Shaping a nanobody against glutaredoxin

The surface this nanobody covers is mostly loops, bordered by helices and a little strand, and it mixes aromatic, aliphatic and charged side chains. It belongs to a glutaredoxin from Clostridiales Family XVII Incertae Sedis.

Target sequence: MGEVVVATSPWCHTCPATIRQWKDLANQYGFTVREVDVGTLEGRELAVKLYIRSVPSTIINNQVVHVGVIDRQTALDLLKKHGIIAS

Starting nanobody: QVQLVESGGGVVQPGRSLRLSCAASGFTENVRAMGWYRQAPGKQRELVASISIRDGSTNYADSVKGRFTISRDNSKNTMYLQMNSLKPEDTAVYYCARADGPDYYSVFYKTYWGQGTQVTVSS

Structure prediction before any mutation:
Amino acid sequence: MGEVVVATSPWCHTCPATIRQWKDLANQYGFTVREVDVGTLEGRELAVKLYIRSVPSTIINNQVVHVGVIDRQTALDLLKKHGIIAS
Amino acid sequence: QVQLVESGGGVVQPGRSLRLSCAASGFTENVRAMGWYRQAPGKQRELVASISIRDGSTNYADSVKGRFTISRDNSKNTMYLQMNSLKPEDTAVYYCARADGPDYYSVFYKTYWGQGTQVTVSS
């Protein structure tokens, strides 16, 4: 089962809508979404490892695939490109 | 020195209201947001509400939407949390918080915390 990780922070006013978008898609297409708060130990380690400098950031297969707010079509294109859902 | 001092906590019956205040000092130009967190015994601290310094936009935890309102009085450098229709599950220590960072989306932010104020909702 594929996983999309979204790096967020509590102070990011666009992060809640971004997470809702990914969660809606996950429910529709059958993958998982994990939100990682960059203020936590795990989130800071992830940000160092993947060179994440801003939120929201979208991660698939341990690679940052998108930075910033994402629209539905771009999210679908990324899911297809990275093998999370069928082309 | 950044200092945050909460007030307004207490013991109230379900369905009642409380208003929390947070007096902030030690302003810097890197302030990006202020907010309220809460922590119940045995649980992790969670964001309740935040307000952006840029434009006053707000975010709320789903569990408090429609019941709680965050606001700010710039003239007094004071932030408020109006808590209506309180439920027993709102029982927690409430912390005022302030986020400083180079911009509004950076992962490189520092959070300053107040001492916390107890809110208890029970019969």

Every structure here is modeled, and every binding effect is predicted rather than measured. Changes are always to the nanobody, numbered sequentially along its chain, and each design is compared with the baseline, the best so far. The starting nanobody has no reliable placement on the target, so its residues have no contacts we can trust.

Would a design with histidine in place of both Asn59 and Arg98, isoleucine in place of Tyr105 and proline in place of Thr111 outcompete the baseline?

Result: No, it is predicted to lose. These changes to the binding loops CDR2 and CDR3 leave its placement uncertain.

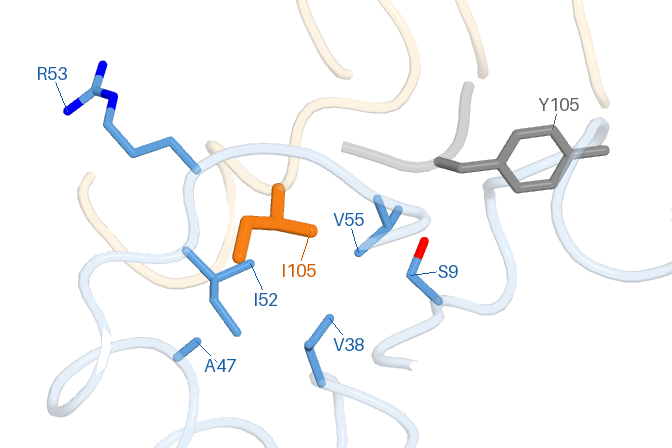
Isoleucine (orange) in place of Tyr105 (gray) near target Val38, Ile52 and Arg53 (blue), with the old binder overlaid on the new pose. Throughout, dashed lines are the polar contacts of just the one model drawn; the discussion ignores those that don't recur across predictions.

Is a design with phenylalanine in place of Gly35, valine in place of both Ser50 and Phe108, and serine in place of Asn59 predicted to be the better binder?

Result: No, predicted worse. All three binding loops change, and no dependable contacts explain the loss.

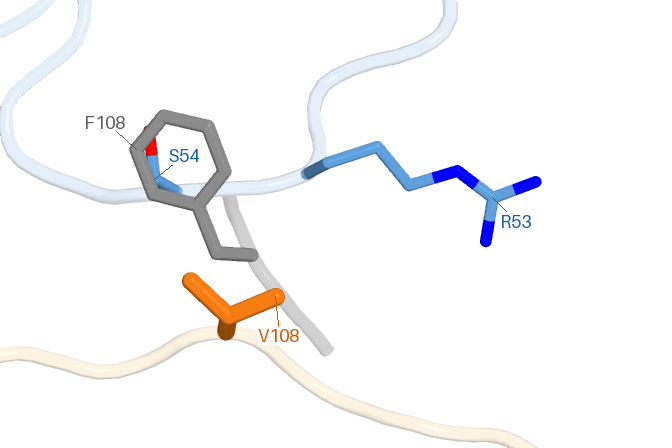
Valine in place of Phe108 near target Arg53 and Ser54, old binder overlaid.

How is the favorability of binding affected by leucine in place of Ala97 and tryptophan in place of Val107, both in CDR3?

Result: It is predicted to be about the same, so the baseline stays. This design does settle into a pose. Leu97 rests against target Trp11, while Trp107 lies against target Val38, Arg53 and Ser54 and hydrogen bonds to the Arg53 backbone. Plausible contacts alone do not guarantee a predicted gain.

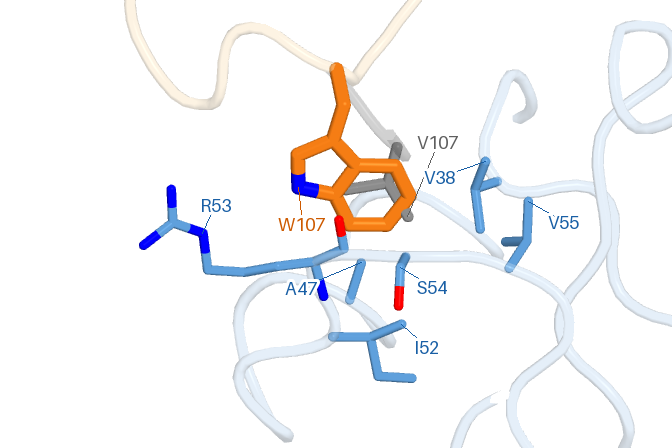
Tryptophan in place of Val107 near target Val38, Arg53 and Ser54.

Is a design with methionine in place of Gly35, isoleucine in place of Ala99, leucine in place of Tyr105 and glutamine in place of Tyr109 worth ordering over the baseline?

Result: No, predicted binding drops. CDR3 gives up two aromatic rings, and the pose remains unresolved.

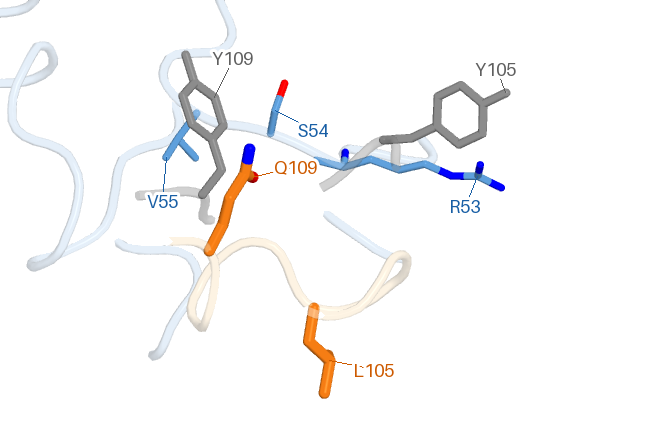
Glutamine in place of Tyr109 and leucine in place of Tyr105 near target Arg53, Ser54 and Val55, old binder overlaid.

Does binding improve with leucine in place of Met34, tyrosine in place of both Gly35 and Val107, and phenylalanine in place of Ala97?

Result: No, modeled binding worsens. The extra aromatic bulk brings no clear interface.

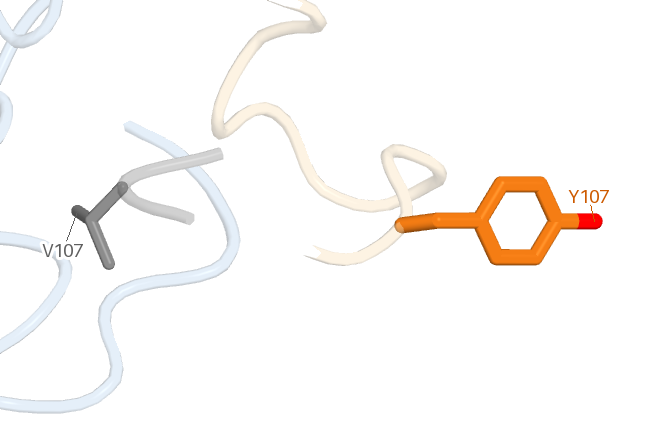
Tyrosine in place of Val107, old binder overlaid, with no target residue close enough to draw.

Would a design with phenylalanine in place of Met34 and arginine in place of Ala97 outcompete the baseline?

Result: No, it is expected to lose, and its placement is too uncertain to say why.

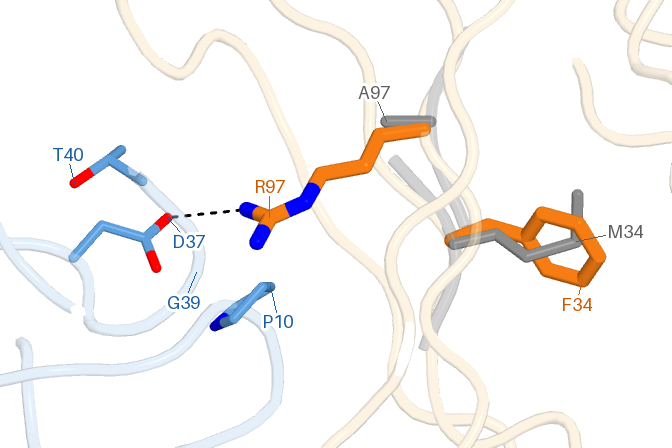
Arginine in place of Ala97 and phenylalanine in place of Met34 near target Pro10 and Asp37, old binder overlaid.

Do isoleucine in place of Met34 and methionine in place of Gly35, neighbors in CDR1, make a better binder?

Result: No, predicted comparable, again without a settled pose. Neither change is kept.

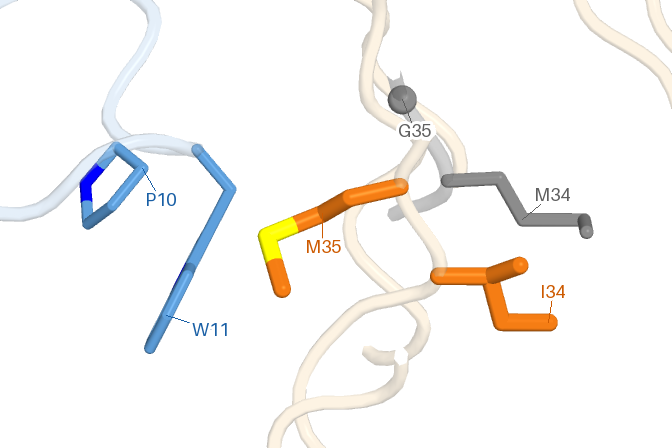
Methionine in place of Gly35 and isoleucine in place of Met34 near target Pro10 and Trp11.

What happens to the favorability of binding with tyrosine in place of Val107 and glutamine in place of Phe108?

Result: It goes down in the prediction. Shifting the aromatic ring one position along CDR3 yields no trustworthy contacts.

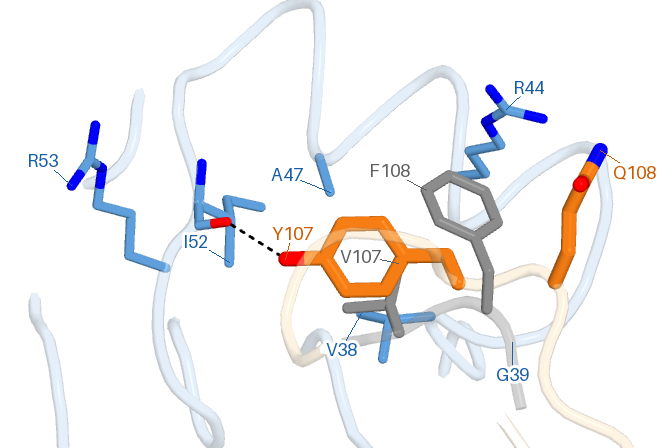
Tyrosine in place of Val107 and glutamine in place of Phe108 near target Val38, Arg44 and Arg53, old binder overlaid.

Suppose we order a design with valine in place of Met34, tyrosine in place of Asn59, phenylalanine in place of Tyr105 and arginine in place of Val107. Should we expect better or worse binding?

Result: Worse, by prediction, with no firm pose to interpret. The starting nanobody remains the baseline.

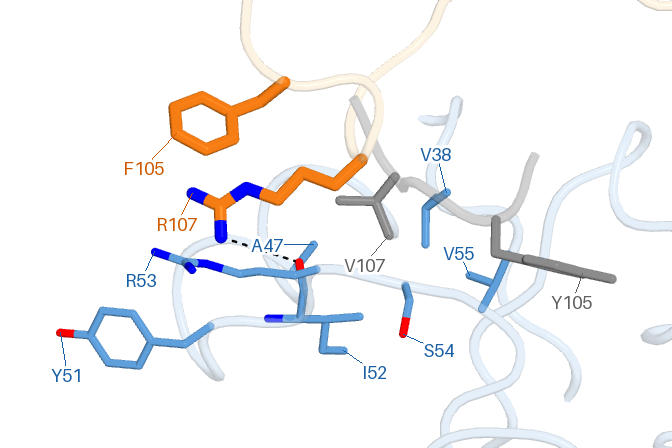
Arginine in place of Val107 and phenylalanine in place of Tyr105 near target Val38, Ile52 and Arg53.

Do leucine in place of Ala33 and tyrosine in place of Ala99 improve binding?

Result: No, enlarging these two small side chains makes predicted binding worse, and the placement stays unclear.

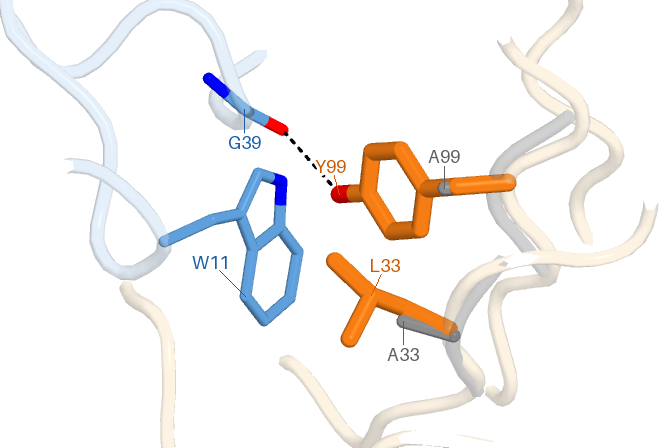
Tyrosine in place of Ala99 and leucine in place of Ala33 near target Trp11 and Gly39, old binder overlaid.

Would a design with tyrosine in place of Ser57 in CDR2 and proline in place of Ala99 in CDR3 outcompete the baseline?

Result: Yes, it is predicted to win by a wide margin, and it becomes the baseline. The nanobody now has a defined pose, with Tyr57 against target His13 and Pro99 against target Trp11. Tyrosine offers histidine a broad face, while proline suits an aromatic partner and may stiffen CDR3. The changes arrive together, so neither earns sole credit.

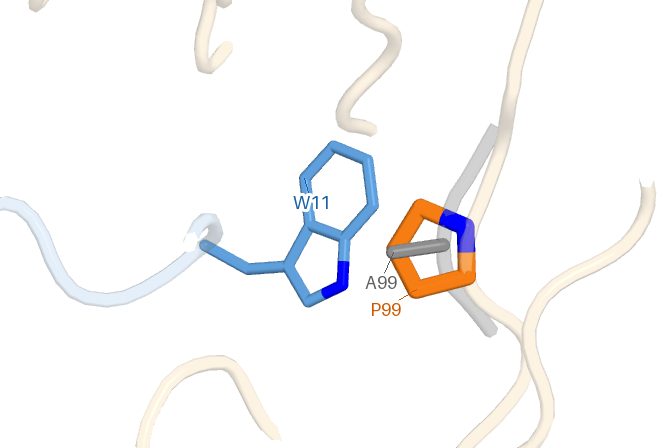
Proline in place of Ala99 beside target Trp11.

In this baseline, Asp55 hydrogen bonds to target His13, and Phe108 leans on target Arg53. Arg98 only grazes target Trp11, and Tyr104 brushes target Ser9, Trp11 and Cys12. Do leucine in place of Asp55, serine in place of both Arg98 and Tyr104, and tyrosine in place of Phe108 make a better binder?

Result: Yes, predicted better, and all four carry forward. Leu55 trades the hydrogen bond for packing against target His13, Tyr108 stays on target Arg53, and both serines make only faint contact. Framework Tyr37 of the nanobody loses target Pro10. Trimming two large side chains that do little at the interface may help, though no change is tested alone.

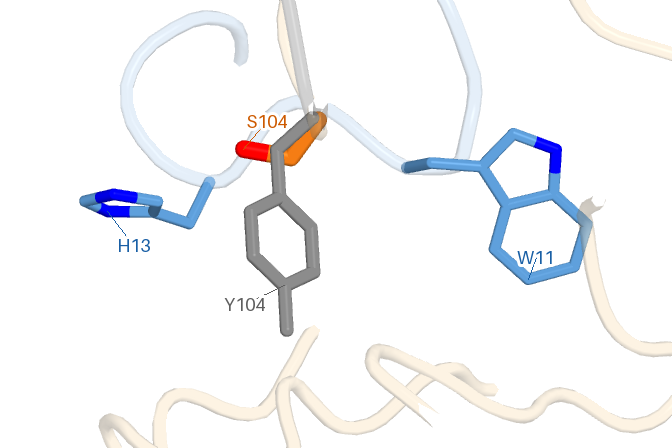
Serine in place of Tyr104 near target Trp11 and His13.

Arg32 in CDR1 makes no consistent target contact. How does histidine in place of Arg32 affect the favorability of binding?

Result: It goes up in the prediction, giving a new baseline. His32 only skims target Trp11, but nanobody Tyr37 regains target Pro10 and nanobody Ser50 now meets Trp11. The gain comes despite nanobody Tyr109 losing target Ser9 and nanobody Lys65 approaching the likewise positive target Arg20. The benefit is probably indirect, perhaps a better seating around the target's Trp11 loop.

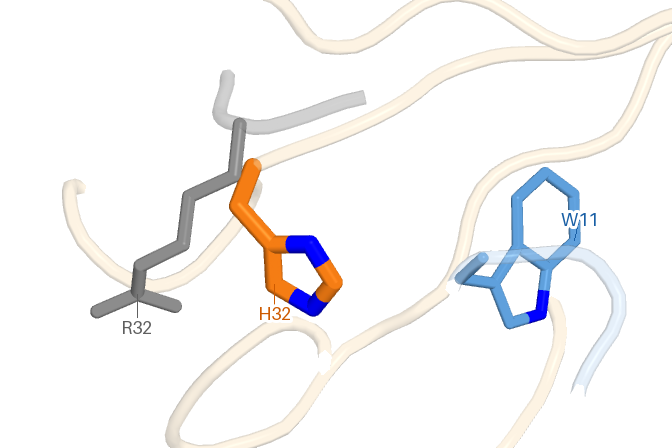
Histidine in place of Arg32 near target Trp11.

Ala33 sits against target Trp11, and Asn59 against target Pro16. Is a design with valine in place of Ala33 and serine in place of Asn59 worth ordering over the baseline?

Result: No, predicted binding drops. Val33 still meets target Trp11, but Ser59 has no steady partner. Nanobody Tyr37 leaves target Pro10, and nanobody Ser50 loses both its hydrogen bond to the Pro10 backbone and its packing on Trp11. Branched valine may nudge that loop away, and serine may be too short to reach target Pro16.

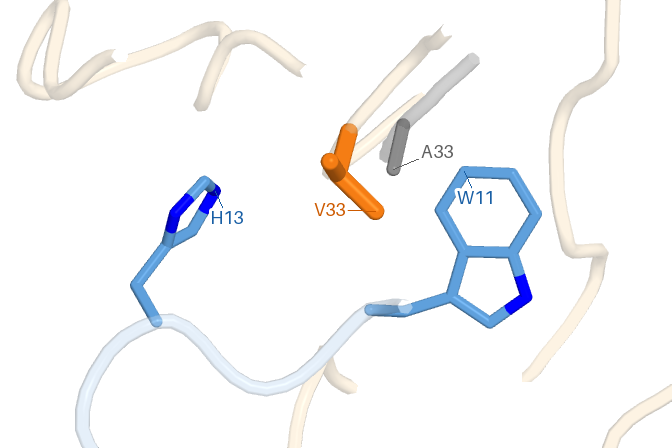
Valine in place of Ala33 near target Trp11 and His13.

Ser104 lightly brushes target Trp11, Cys12, His13 and Val55. Does glycine in place of Ser104 improve binding?

Result: No, it is predicted to be roughly neutral, so serine stays. Gly104 makes similarly faint contacts, although nanobody Tyr105 loses its packing on target His13. The serine side chain seems to contribute little.

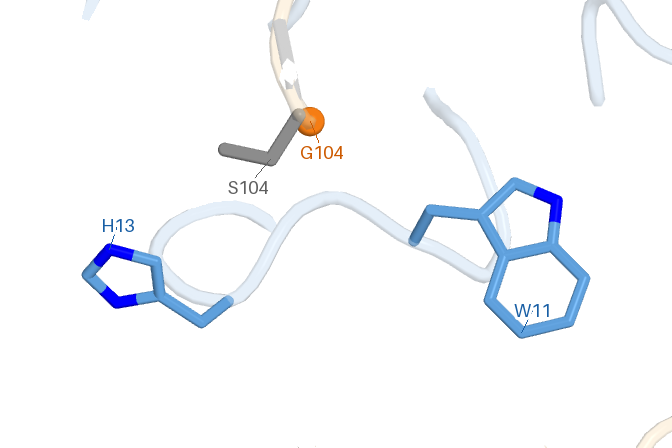
Glycine in place of Ser104 near target Trp11 and His13.

Met34 just reaches target Trp11. Tyr105 lies across target Cys12, His13 and Thr14, hydrogen bonds to His13, and pairs its backbone with that of target Val55. Would a design with tyrosine in place of Met34 and methionine in place of Tyr105 outcompete the baseline?

Result: No, it is predicted to lose heavily. Met105 keeps only the backbone hydrogen bond, and Tyr34 remains marginal. Nanobody Ala33 loses target Trp11, while nanobody Leu55 picks up packing on target His13. Losing the ring and hydroxyl of Tyr105 is the likeliest cause, though bulk at position 34 may contribute.

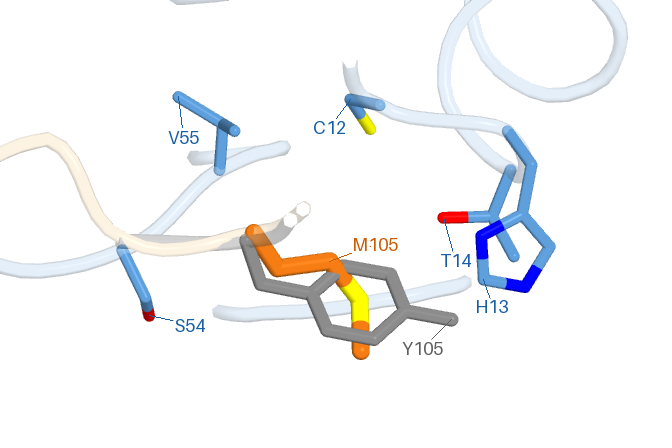
Methionine in place of Tyr105 near target Cys12, His13, Thr14 and Val55.

Tyr57 and Tyr105 both contact target His13, and Ser106 grazes target Arg53 and Ser54. Val107 nestles among target Val38, Ile52, Arg53 and Ser54, its backbone hydrogen bonding to target Arg44 and the Arg53 backbone. Do histidine in place of Tyr57, isoleucine in place of Tyr105, leucine in place of Ser106 and phenylalanine in place of Val107 make a better binder?

Result: No, predicted far worse, and the defined pose disappears. Disturbing several anchors at once probably explains this, but the blame cannot be divided.

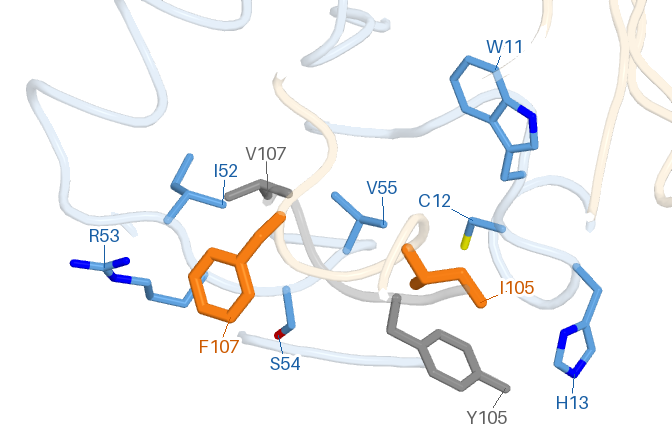
Phenylalanine in place of Val107 and isoleucine in place of Tyr105 near target His13, Ile52, Arg53 and Val55.

The best design overall is the baseline that introduces His32 and inherits Leu55, Tyr57, Ser98, Pro99, Ser104 and Tyr108. It is predicted to bind far better than the start, with moderate confidence in its modeled interface.

Final nanobody: QVQLVESGGGVVQPGRSLRLSCAASGFTENVHAMGWYRQAPGKQRELVASISIRLGYTNYADSVKGRFTISRDNSKNTMYLQMNSLKPEDTAVYYCASPDGPDSYSVYYKTYWGQGTQVTVSS

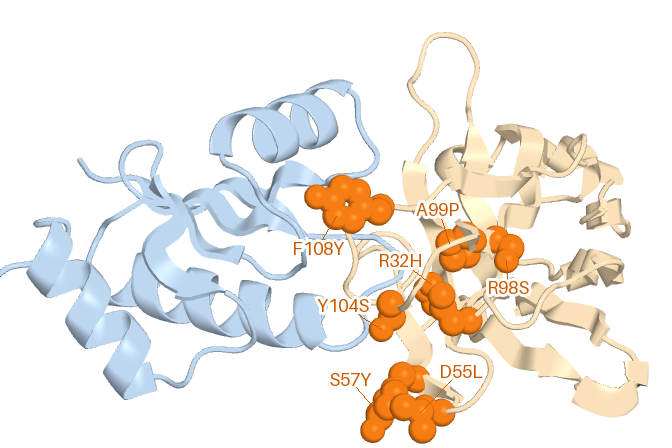
The whole final complex, with the target pale blue, the binder pale orange and side chains that differ from the start as orange spheres.

The predictions favor a binder that surrounds target Pro10 and Trp11. The nanobody meets Trp11 with compact side chains, Ala33, Ser50, Ala97 and Pro99, alongside the rings of Tyr37 and Tyr109. Its framework residues Tyr37 and Leu47 cover Pro10, whose backbone takes a hydrogen bond from Ser50. At target His13, the models favor tyrosines at binder positions 57 and 105, with binder Asn59 reaching target Pro16 nearby.

Around target Arg53, the favored arrangement is hydrophobic packing from binder Val107, an aromatic ring at 108, and backbone hydrogen bonds from CDR3 to target Arg44, Arg53 and Val55. Histidine is preferred over arginine at binder position 32, and either serine or glycine serves at 104. The predictions argue against replacing binder Tyr105 or Asn59, or enlarging Ala33. Every design that does so fares worse, though always with other changes alongside.